# Minibinder mutations against a Suillineae zinc finger protein

The target was a zinc finger FPG/IleRS-type domain-containing protein from Suillineae.

Target sequence: MANLLKMRSIVLSLLEKARCDKHLKNSLEAEIDIILPNDISTQPYFLQLIEREETFLKTLFIVSDANITAKGSLGTRSFAWSYISTMTIPDTDSDSELAICVRPSSLSKCPRCWTHTREEERNLCGRCEGIIRRAD

Starting binder sequence: SSPFMKEMIEVAIQVLDDLFKMKPGKSKEIKKLRKEFKKVLANVDTDPNAYDKLIVLMPKMWDIIMN

Folding the sequences together gives this model.
């Protein structure tokens, strides 16, 4: 079974649940956390490969951001809503699981690209600001 | 590495198919990018540069989302 396809299926089902519960209308309003167990000494190989391209995970899910973090690194943040599920870590000899959390984006909507990647005090997200600057 | 790259391309095509529904004004760009992913897939087992080509194509999908 394909590891990225399984992960995408789980994320899409969590996004659909959030949509059905009326917490979001557009998947770009969401952000994803992939939470690795603390007993993993190295990051799973398939995640190491996809970290080389920073837009891959968020593009895969059509969300505004996607994060890979260790369980012990979690802060005390709470969200207005969240949905969580687990997935067995592929290509390991153990029953180790990663958690997948879907929650609101922490940043504001950029009026140019509509992703939620704008700092509150800025007019546009950093990428859109760069595009406008280069055109000048 | 070939099985993972095939999975990446399969996922990318599924995302492009979703974007086709979400972004009807971008249908030409989506179809073109879909063809580019298919070209990489056709040679994925033999092209030593397949991964680099895939990494070049991935940000173009994000550009469709942002524009």
């Amino acid at each position: 079974m394909a590891n990225l396809l399984k992960m995408r299926s789980i994320v899409l089902s969590l996004l659909e649940k959030a949509r059905c519960d009326k917490h979001l209308k557009n998947s770009l309003e969401a952000e994803i956390d992939i939470i690795l167990p603390n007993d993993i000494s190295t990051q799973p190989y398939f995640l190491q490969l996809i970290e080389r391209e920073e837009t891959f995970l968020k593009t895969l899910f059509i969300v505004s951001d996607a994060n890979i973090t260790a369980k012990g690194s979690l802060g005390t943040r709470s969200f207005a809503w969240s949905y969580i599920s687990t997935m067995t870590i592929p290509d390991t000899d153990s029953d180790s699981e990663l958690a997948i959390c879907v929650r609101p984006s922490s940043l504001s909507k950029c009026p140019r690209c509509w992703t939620h990647t704008r700092e509150e005090e800025r007019n546009l997200c950093g990428r859109c600001e760069g595009i406008i600057r280069r055109a000048d | 590495s070939s099985p993972f790259m095939k999975e990446m391309i399969e996922v990318a095509i599924q995302v492009l198919d979703d974007l086709f529904k979400m972004k009807p004004g971008k249908s030409k760009e989506i179809k073109k990018l879909r063809k580019e992913f298919k070209k990489v897939l056709a040679n994925v087992d033999t092209d030593p540069n397949a991964y680099d080509k895939l990494i070049v194509l991935m940000p173009k999908m994000w550009d469709i989302i942002m524009n």

All structures and binding effects described here are computed predictions, not experimental findings.

## Met8→Val + Tyr51→Glu

Met8, in the binder's first helix, packed against target Phe56. Tyr51, in its third helix, contacted target Arg52 and hydrogen-bonded to the Leu49 backbone. The mutant was predicted to keep the starting affinity and was not retained. Val8 touched target Leu4, Leu49 and Phe56, while Glu51 traded the hydrogen bond for a possibly equivalent salt bridge with Arg52.

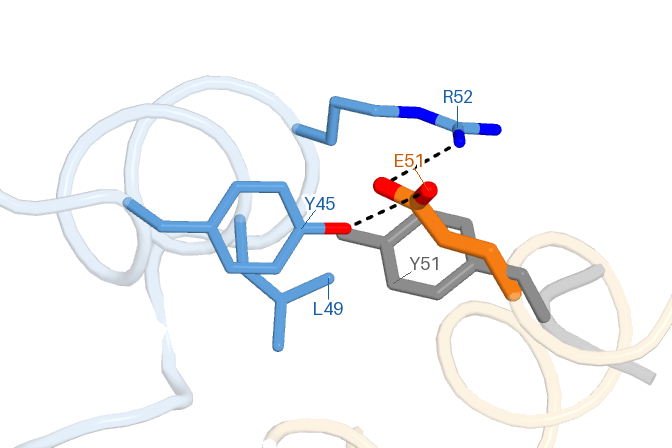
Tyr51→Glu near target Tyr45, Leu49 and Arg52, with the old side chain gray, the new one orange and target residues blue. In every panel, a dashed line is a polar contact in that particular model; only those that persist from model to model count as bonds in the text.

## Glu7→Val + Asp18→Trp

In the first helix, Glu7 hydrogen-bonded to the backbone of target Asn3, Leu4 and Leu5, and Asp18 formed a salt bridge with target Arg8. For predicted binding, the pair was strongly detrimental and was discarded. No reliable complex emerged. Valine cannot accept the backbone hydrogen bonds as a carboxylate does, and tryptophan replaces a charge with bulk, so either could have been responsible.

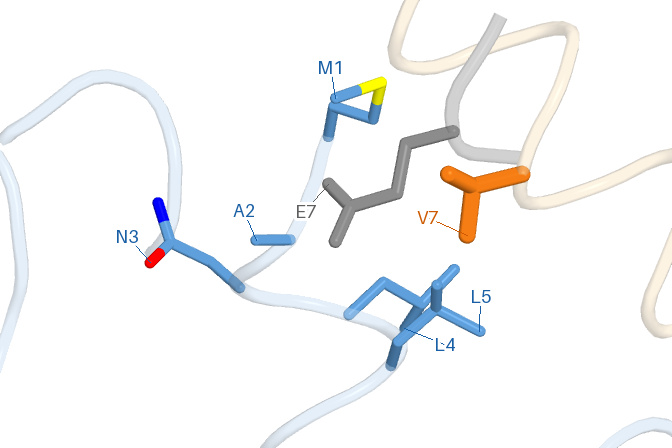
Glu7→Val beside target Met1 through Leu5.

## Glu7→Phe + Leu19→Tyr + Trp62→Asp + Met66→Leu

Glu7 held the target's N-terminal backbone, and Leu19 touched target Ile62. In the third helix, Trp62 lay against target Thr55, Lys58, Thr59 and Thr115, and Met66 against Cys113 and Arg127. With these mutations, modelled binding fell sharply, and the starting design was kept. The binder's placement was uncertain, perhaps because both the Glu7 hydrogen bonds and the broad tryptophan surface were gone.

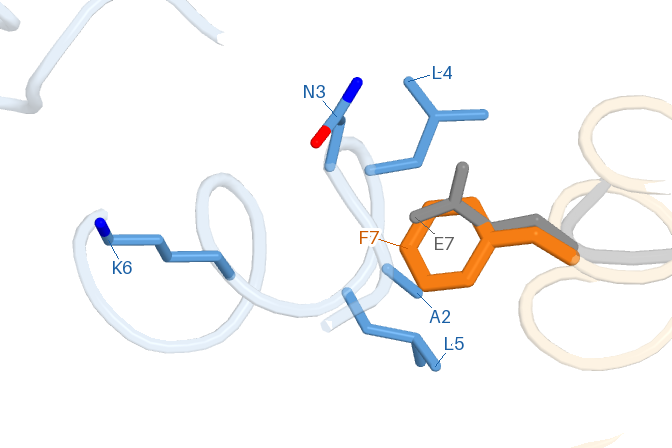
Glu7→Phe, overlaid on the earlier pose, near target Ala2 through Lys6.

## Asp18→Lys + Tyr51→Ile

Asp18 paired with target Arg8, while Tyr51 contacted target Leu49 and Arg52. The mutant was predicted to lose much of its affinity and was dropped. It had no dependable binding pose. Repulsion between Lys18 and target Arg8 was a plausible cause, although the shorter, branched Ile51 could have contributed.

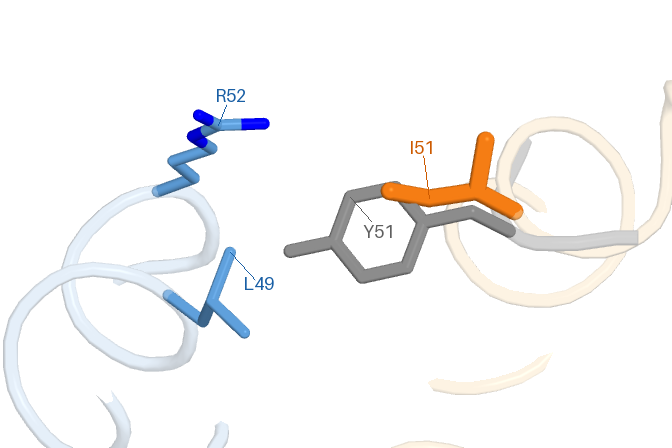
Tyr51→Ile, overlaid on the earlier pose, near target Leu49 and Arg52.

## Phe4→Tyr + Tyr51→Trp

Phe4, early in the first helix, packed against target Leu4, Phe46 and Leu49, and Tyr51 hydrogen-bonded to the Leu49 backbone. The pair was beneficial for predicted binding, making this mutant the best design so far. Tyr4 contacted target Tyr45, Phe46 and Leu49 and hydrogen-bonded to Asp91, while Trp51 rested on Leu49 and Arg52. The added hydroxyl, the larger ring or both may have helped.

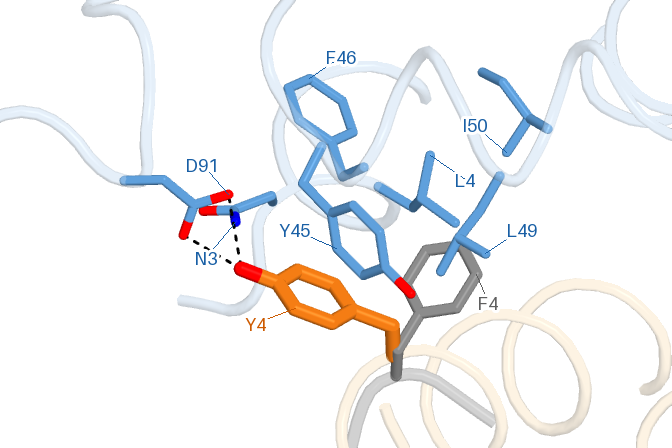
Phe4→Tyr among target Leu4, Tyr45, Phe46, Leu49 and Asp91.

## Tyr4→Ile + Asp18→Val

Tyr4 combined ring packing with a hydrogen bond to target Asp91, and Asp18 paired with target Arg8. Modelled binding stayed about level, and neither mutation was kept. Ile4 still touched target Phe46 and Leu49, while Val18 reached Ile62. Neither polar interaction appeared essential, perhaps because nonpolar packing compensated.

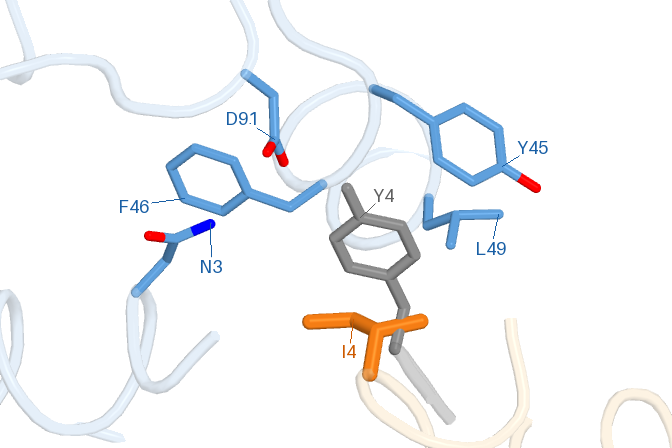
Tyr4→Ile near target Tyr45, Phe46, Leu49 and Asp91.

## Tyr4→Lys + Met8→Leu + Met22→Leu + Asn67→Ser

Tyr4 lay against target Tyr45, Phe46 and Leu49, Met8 against Leu4, Ile50 and Phe56, and Met22 against Ile62. The binder's terminal Asn67 grazed target Arg112 and Arg127. The mutant was expected to roughly match the affinity of the best design so far and did not replace it. Lys4 touched target Met1, Leu8 retained Leu4 and Phe56, and Leu22 and Ser67 made little contact. The contacts did not explain why the lost packing cost so little.

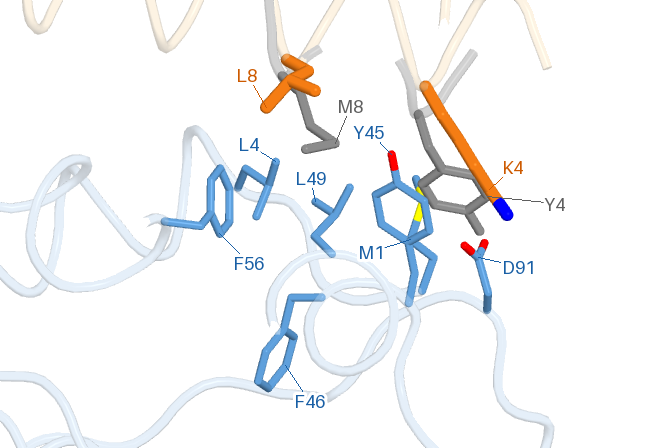
Tyr4→Lys + Met8→Leu near target Met1, Leu4, Phe46, Leu49 and Phe56.

## Glu7→Ser + Pro59→Ser

Glu7 bound the backbone of target Asn3 through Leu5, and Pro59, in the third helix, touched target Glu53. For predicted binding, the pair was detrimental and was rejected. Ser7 hydrogen-bonded only to the target's Met1 backbone, and Ser59 made no lasting contact. A short, neutral hydroxyl was probably a poor substitute for the carboxylate, though removing proline may also have mattered.

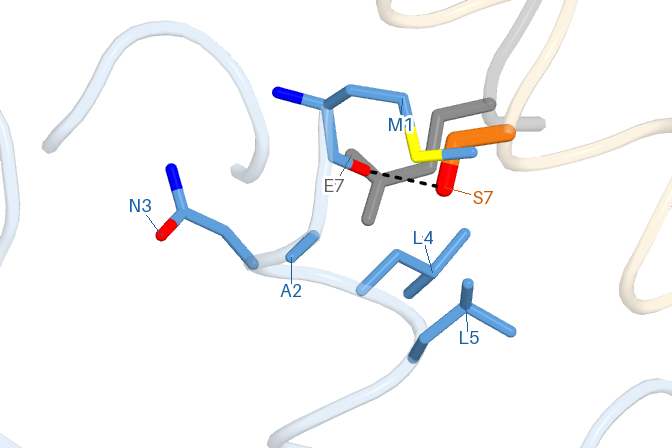
Glu7→Ser beside target Met1 through Leu5.

## Asp63→Gly + Ile65→Lys

Near the end of the third helix, Asp63 formed a salt bridge with target Arg127, and Ile65 packed against Leu28, Thr59 and Ile62. With both replaced, modelled binding dropped steeply, and the mutant was set aside. Gly63 only brushed target Trp114, Lys65 retained just Ile62, and first-helix contacts shifted. Lysine probably suited this largely nonpolar patch poorly, and glycine may have weakened the helix.

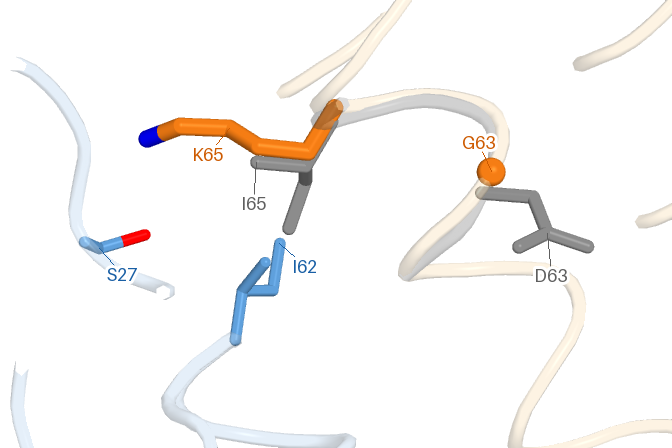
Ile65→Lys + Asp63→Gly near target Ser27 and Ile62, with the earlier binder overlaid on the new pose.

## Met8→Ile + Trp51→Arg

Met8 contacted target Leu4, Ile50 and Phe56, while Trp51 rested on Leu49 and Arg52. The mutant was predicted to gain affinity and became the best design so far. Ile8 packed against target Leu4, Glu53 and Leu60. Arg51 formed a salt bridge with target Glu53 and hydrogen-bonded to the Arg52 backbone. Together, these contacts apparently outweighed the nearby positive charge of Arg52.

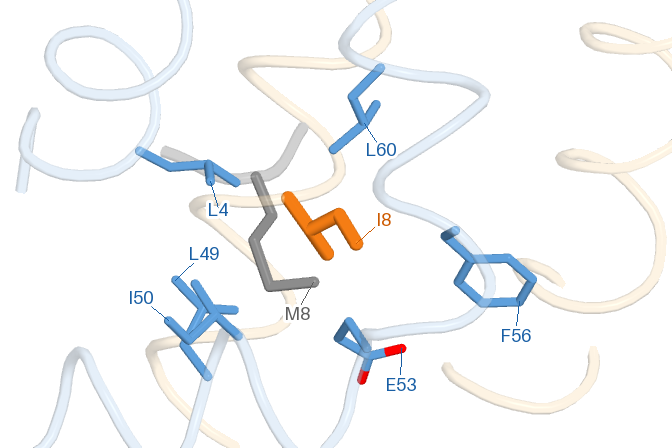
Met8→Ile among target Leu4, Ile50, Glu53, Phe56 and Leu60.

## Pro3→Lys + Tyr4→Phe + Val15→Ile + Met22→Ile

Along the first helix, Pro3 and Tyr4 both packed against target Tyr45 and hydrogen-bonded to it through their backbones. Val15 touched target Arg8, Leu60 and Ile62, and Met22 touched Ile62. The set was strongly detrimental to predicted binding and was not adopted. Phe4 nestled among target Leu4, Phe46, Leu49, Ile50 and Glu53, but Lys3 and Ile22 had no steady partners. Ile15 lost target Ile62 and binder Ile65 lost Leu28, suggesting a loosening at that end of the interface.

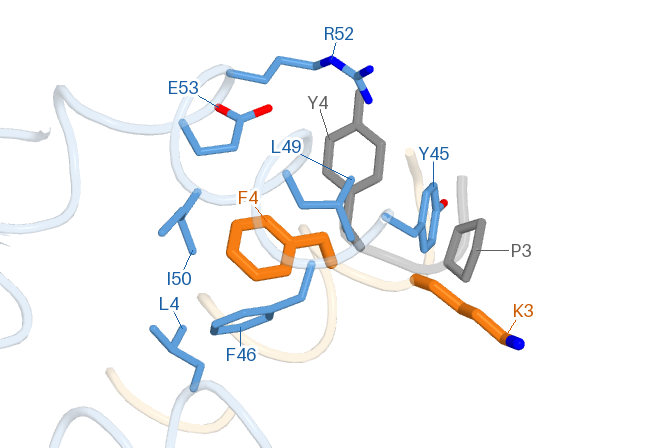
Tyr4→Phe + Pro3→Lys near target Leu4, Tyr45, Phe46 and Leu49.

## Tyr4→Phe + Val15→Ser

Tyr4 contacted target Tyr45, Leu49 and Arg52, and Val15 lay against Arg8, Leu60 and Ile62. Modelled binding barely moved, so the best design so far stood. Phe4 touched only target Leu49, while Ser15 hydrogen-bonded to Arg8 and the Leu60 backbone. These polar contacts may have offset the reduced packing.

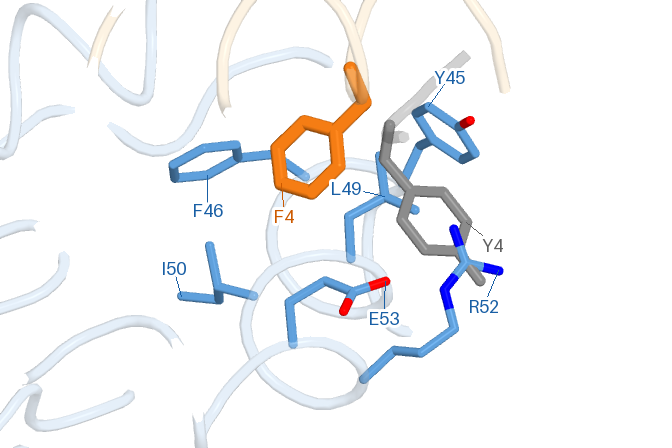
Tyr4→Phe near target Tyr45, Leu49 and Arg52.

## Glu7→Arg + Val11→Ile + Val15→Tyr + Asp63→Leu

Glu7 hydrogen-bonded to target Tyr45 and the Asn3 and Leu4 backbone. Val11, mid-way along the first helix, packed against target Leu4, Leu5 and Leu60. Val15 touched target Arg8, Leu60 and Ile62, and Asp63 grazed Arg127. The mutant was predicted to suffer a large loss of affinity and was discarded. No credible pose was found. Arg7 likely mismatched a backbone site suited to an acceptor, and Tyr15 may have been too large.

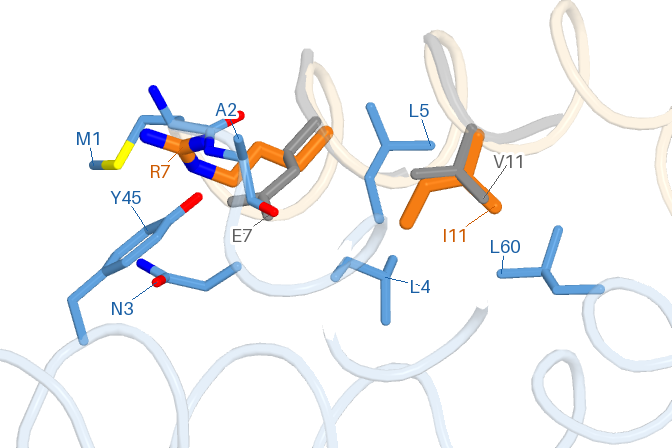
Glu7→Arg + Val11→Ile, overlaid on the earlier pose, near target Met1 through Leu5, Tyr45 and Leu60.

## Tyr4→Phe + Ile8→Met + Gln14→Leu + Val15→Ser

Tyr4 lay against target Tyr45, Leu49 and Arg52, Ile8 against Leu4, Glu53 and Leu60, and Val15 against Arg8, Leu60 and Ile62. Gln14 only skimmed target Leu5. For predicted binding, the combination was beneficial, and it became the best design so far.

Phe4 packed among target Leu4, Phe46, Leu49, Ile50 and Glu53, and Met8 added Phe56. Leu14 lay along target Arg8, while Ser15 hydrogen-bonded to that arginine and the Leu60 backbone. Because Tyr4→Phe + Val15→Ser alone had been neutral, the gain apparently required Met8, Leu14 or both, perhaps through fuller nonpolar packing.

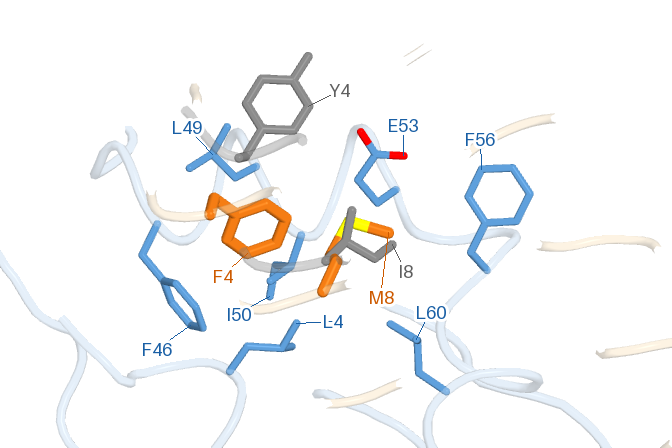
Tyr4→Phe + Ile8→Met among target Leu4, Phe46, Leu49, Phe56 and Leu60.

## Phe4→Leu + Trp62→Tyr

Phe4 occupied the patch around target Leu4, Phe46 and Ile50, and Trp62 rested on target Lys58 and Thr59. With these smaller side chains, modelled binding went down, and neither was kept. Leu4 of the binder touched only target Tyr45 and Leu49, and Tyr62 only Lys58. Reduced packing was the likely cause, though the earlier tolerance of Ile4 and Lys4 pointed somewhat toward position 62.

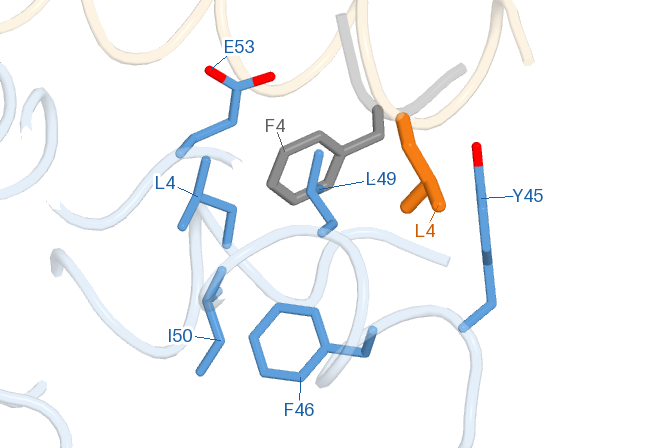
Phe4→Leu near target Leu4, Tyr45, Phe46, Leu49 and Ile50.

## Met8→Phe + Val11→Ile

Met8 contacted target Leu4, Glu53, Phe56 and Leu60, and Val11 contacted Leu4, Leu5, Arg8 and Leu60. The mutant was expected to bind about as well as the best design so far, which was retained. Ile11 kept the same partners, Phe8 lost target Phe56, and Ser15 lost its hydrogen bond to target Arg8. The site seemed to accept extra nonpolar bulk without rewarding it.

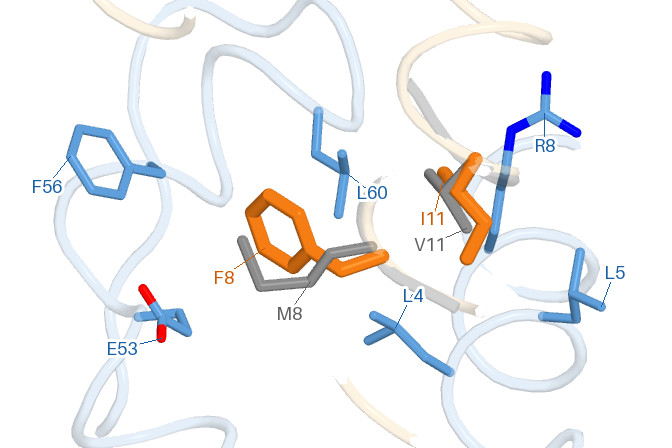
Val11→Ile + Met8→Phe near target Leu4, Leu5, Arg8, Phe56 and Leu60.

## Met8→Asn + Trp62→Arg

Met8 sat among target Leu4, Glu53, Phe56 and Leu60, while Trp62 covered Lys58 and Thr59. The pair was detrimental to predicted binding and was dropped. Asn8 hydrogen-bonded to target Glu53 but lost its nonpolar partners. Arg62 hydrogen-bonded to the backbone of target Lys58, Val63 and Ser64, yet lay near the Lys58 charge. The new bonds probably could not repay the lost packing and added repulsion.

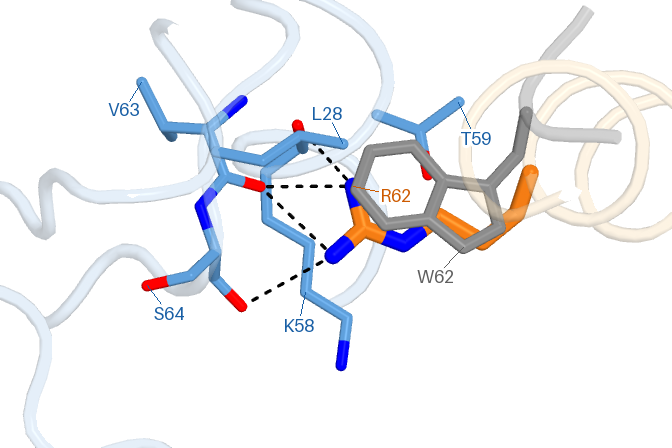
Trp62→Arg near target Leu28, Lys58, Thr59, Val63 and Ser64.

## Glu10→Asp + Met58→Ile

Glu10, in the first helix, barely reached target Leu5, and Met58, in the third, packed against Phe56, Thr59 and Leu60. Modelled binding held roughly steady, and the mutations were not carried forward. Asp10 remained marginal, while Ile58 kept target Phe56 and Thr59. Preserving the chemical character of both residues was apparently sufficient.

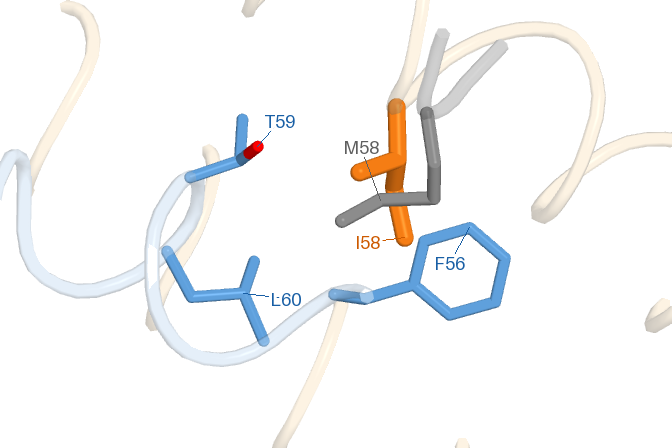
Met58→Ile near target Phe56, Thr59 and Leu60.

## The resulting design and the target's preferences

The best design overall was the Tyr4→Phe + Ile8→Met + Gln14→Leu + Val15→Ser mutant, with a confidently modelled interface and far better predicted binding than the start. Positions 4 and 8 had returned to their original residues, leaving Gln14→Leu + Val15→Ser + Tyr51→Arg as the net change.

Final binder sequence: SSPFMKEMIEVAILSLDDLFKMKPGKSKEIKKLRKEFKKVLANVDTDPNARDKLIVLMPKMWDIIMN

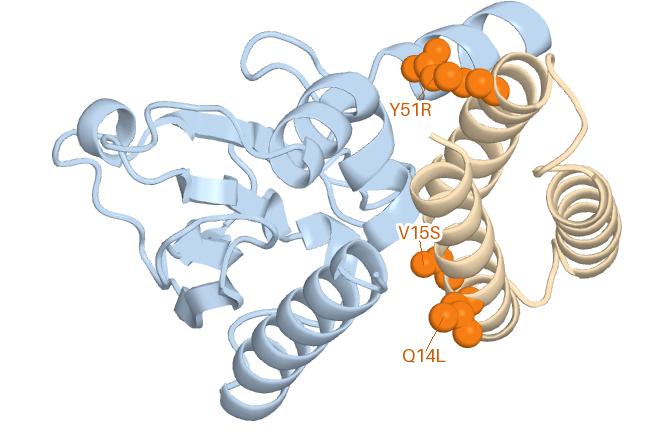
The final complex, with the target pale blue, the binder pale orange and side chains differing from the start as orange spheres.

The predictions favored a nonpolar face on the binder's first helix, with Phe4, Met8 and Val11 covering target Leu4, Leu5, Phe46, Leu49, Phe56 and Leu60. Position 4 was fairly permissive, and position 8 accepted several hydrophobic residues. On the third helix, they favored nonpolar residues at 58 and 65 and tryptophan at 62, all around target Thr59.

Among polar contacts, the predictions favored Glu7 against the target's N-terminal backbone and Arg51 paired with target Glu53. Target Arg8 was well served by Leu14 packing, a Ser15 hydrogen bond and an Asp18 salt bridge, although that bridge appeared dispensable.

Every mutant replacing Glu7 or Trp62 fared worse in the predictions, as did those with Asn8, a larger residue at 15, Trp18, Lys18 or Gly63 with Lys65. Each was tested alongside other mutations, so these are inferred risks, but the predictions favored avoiding them.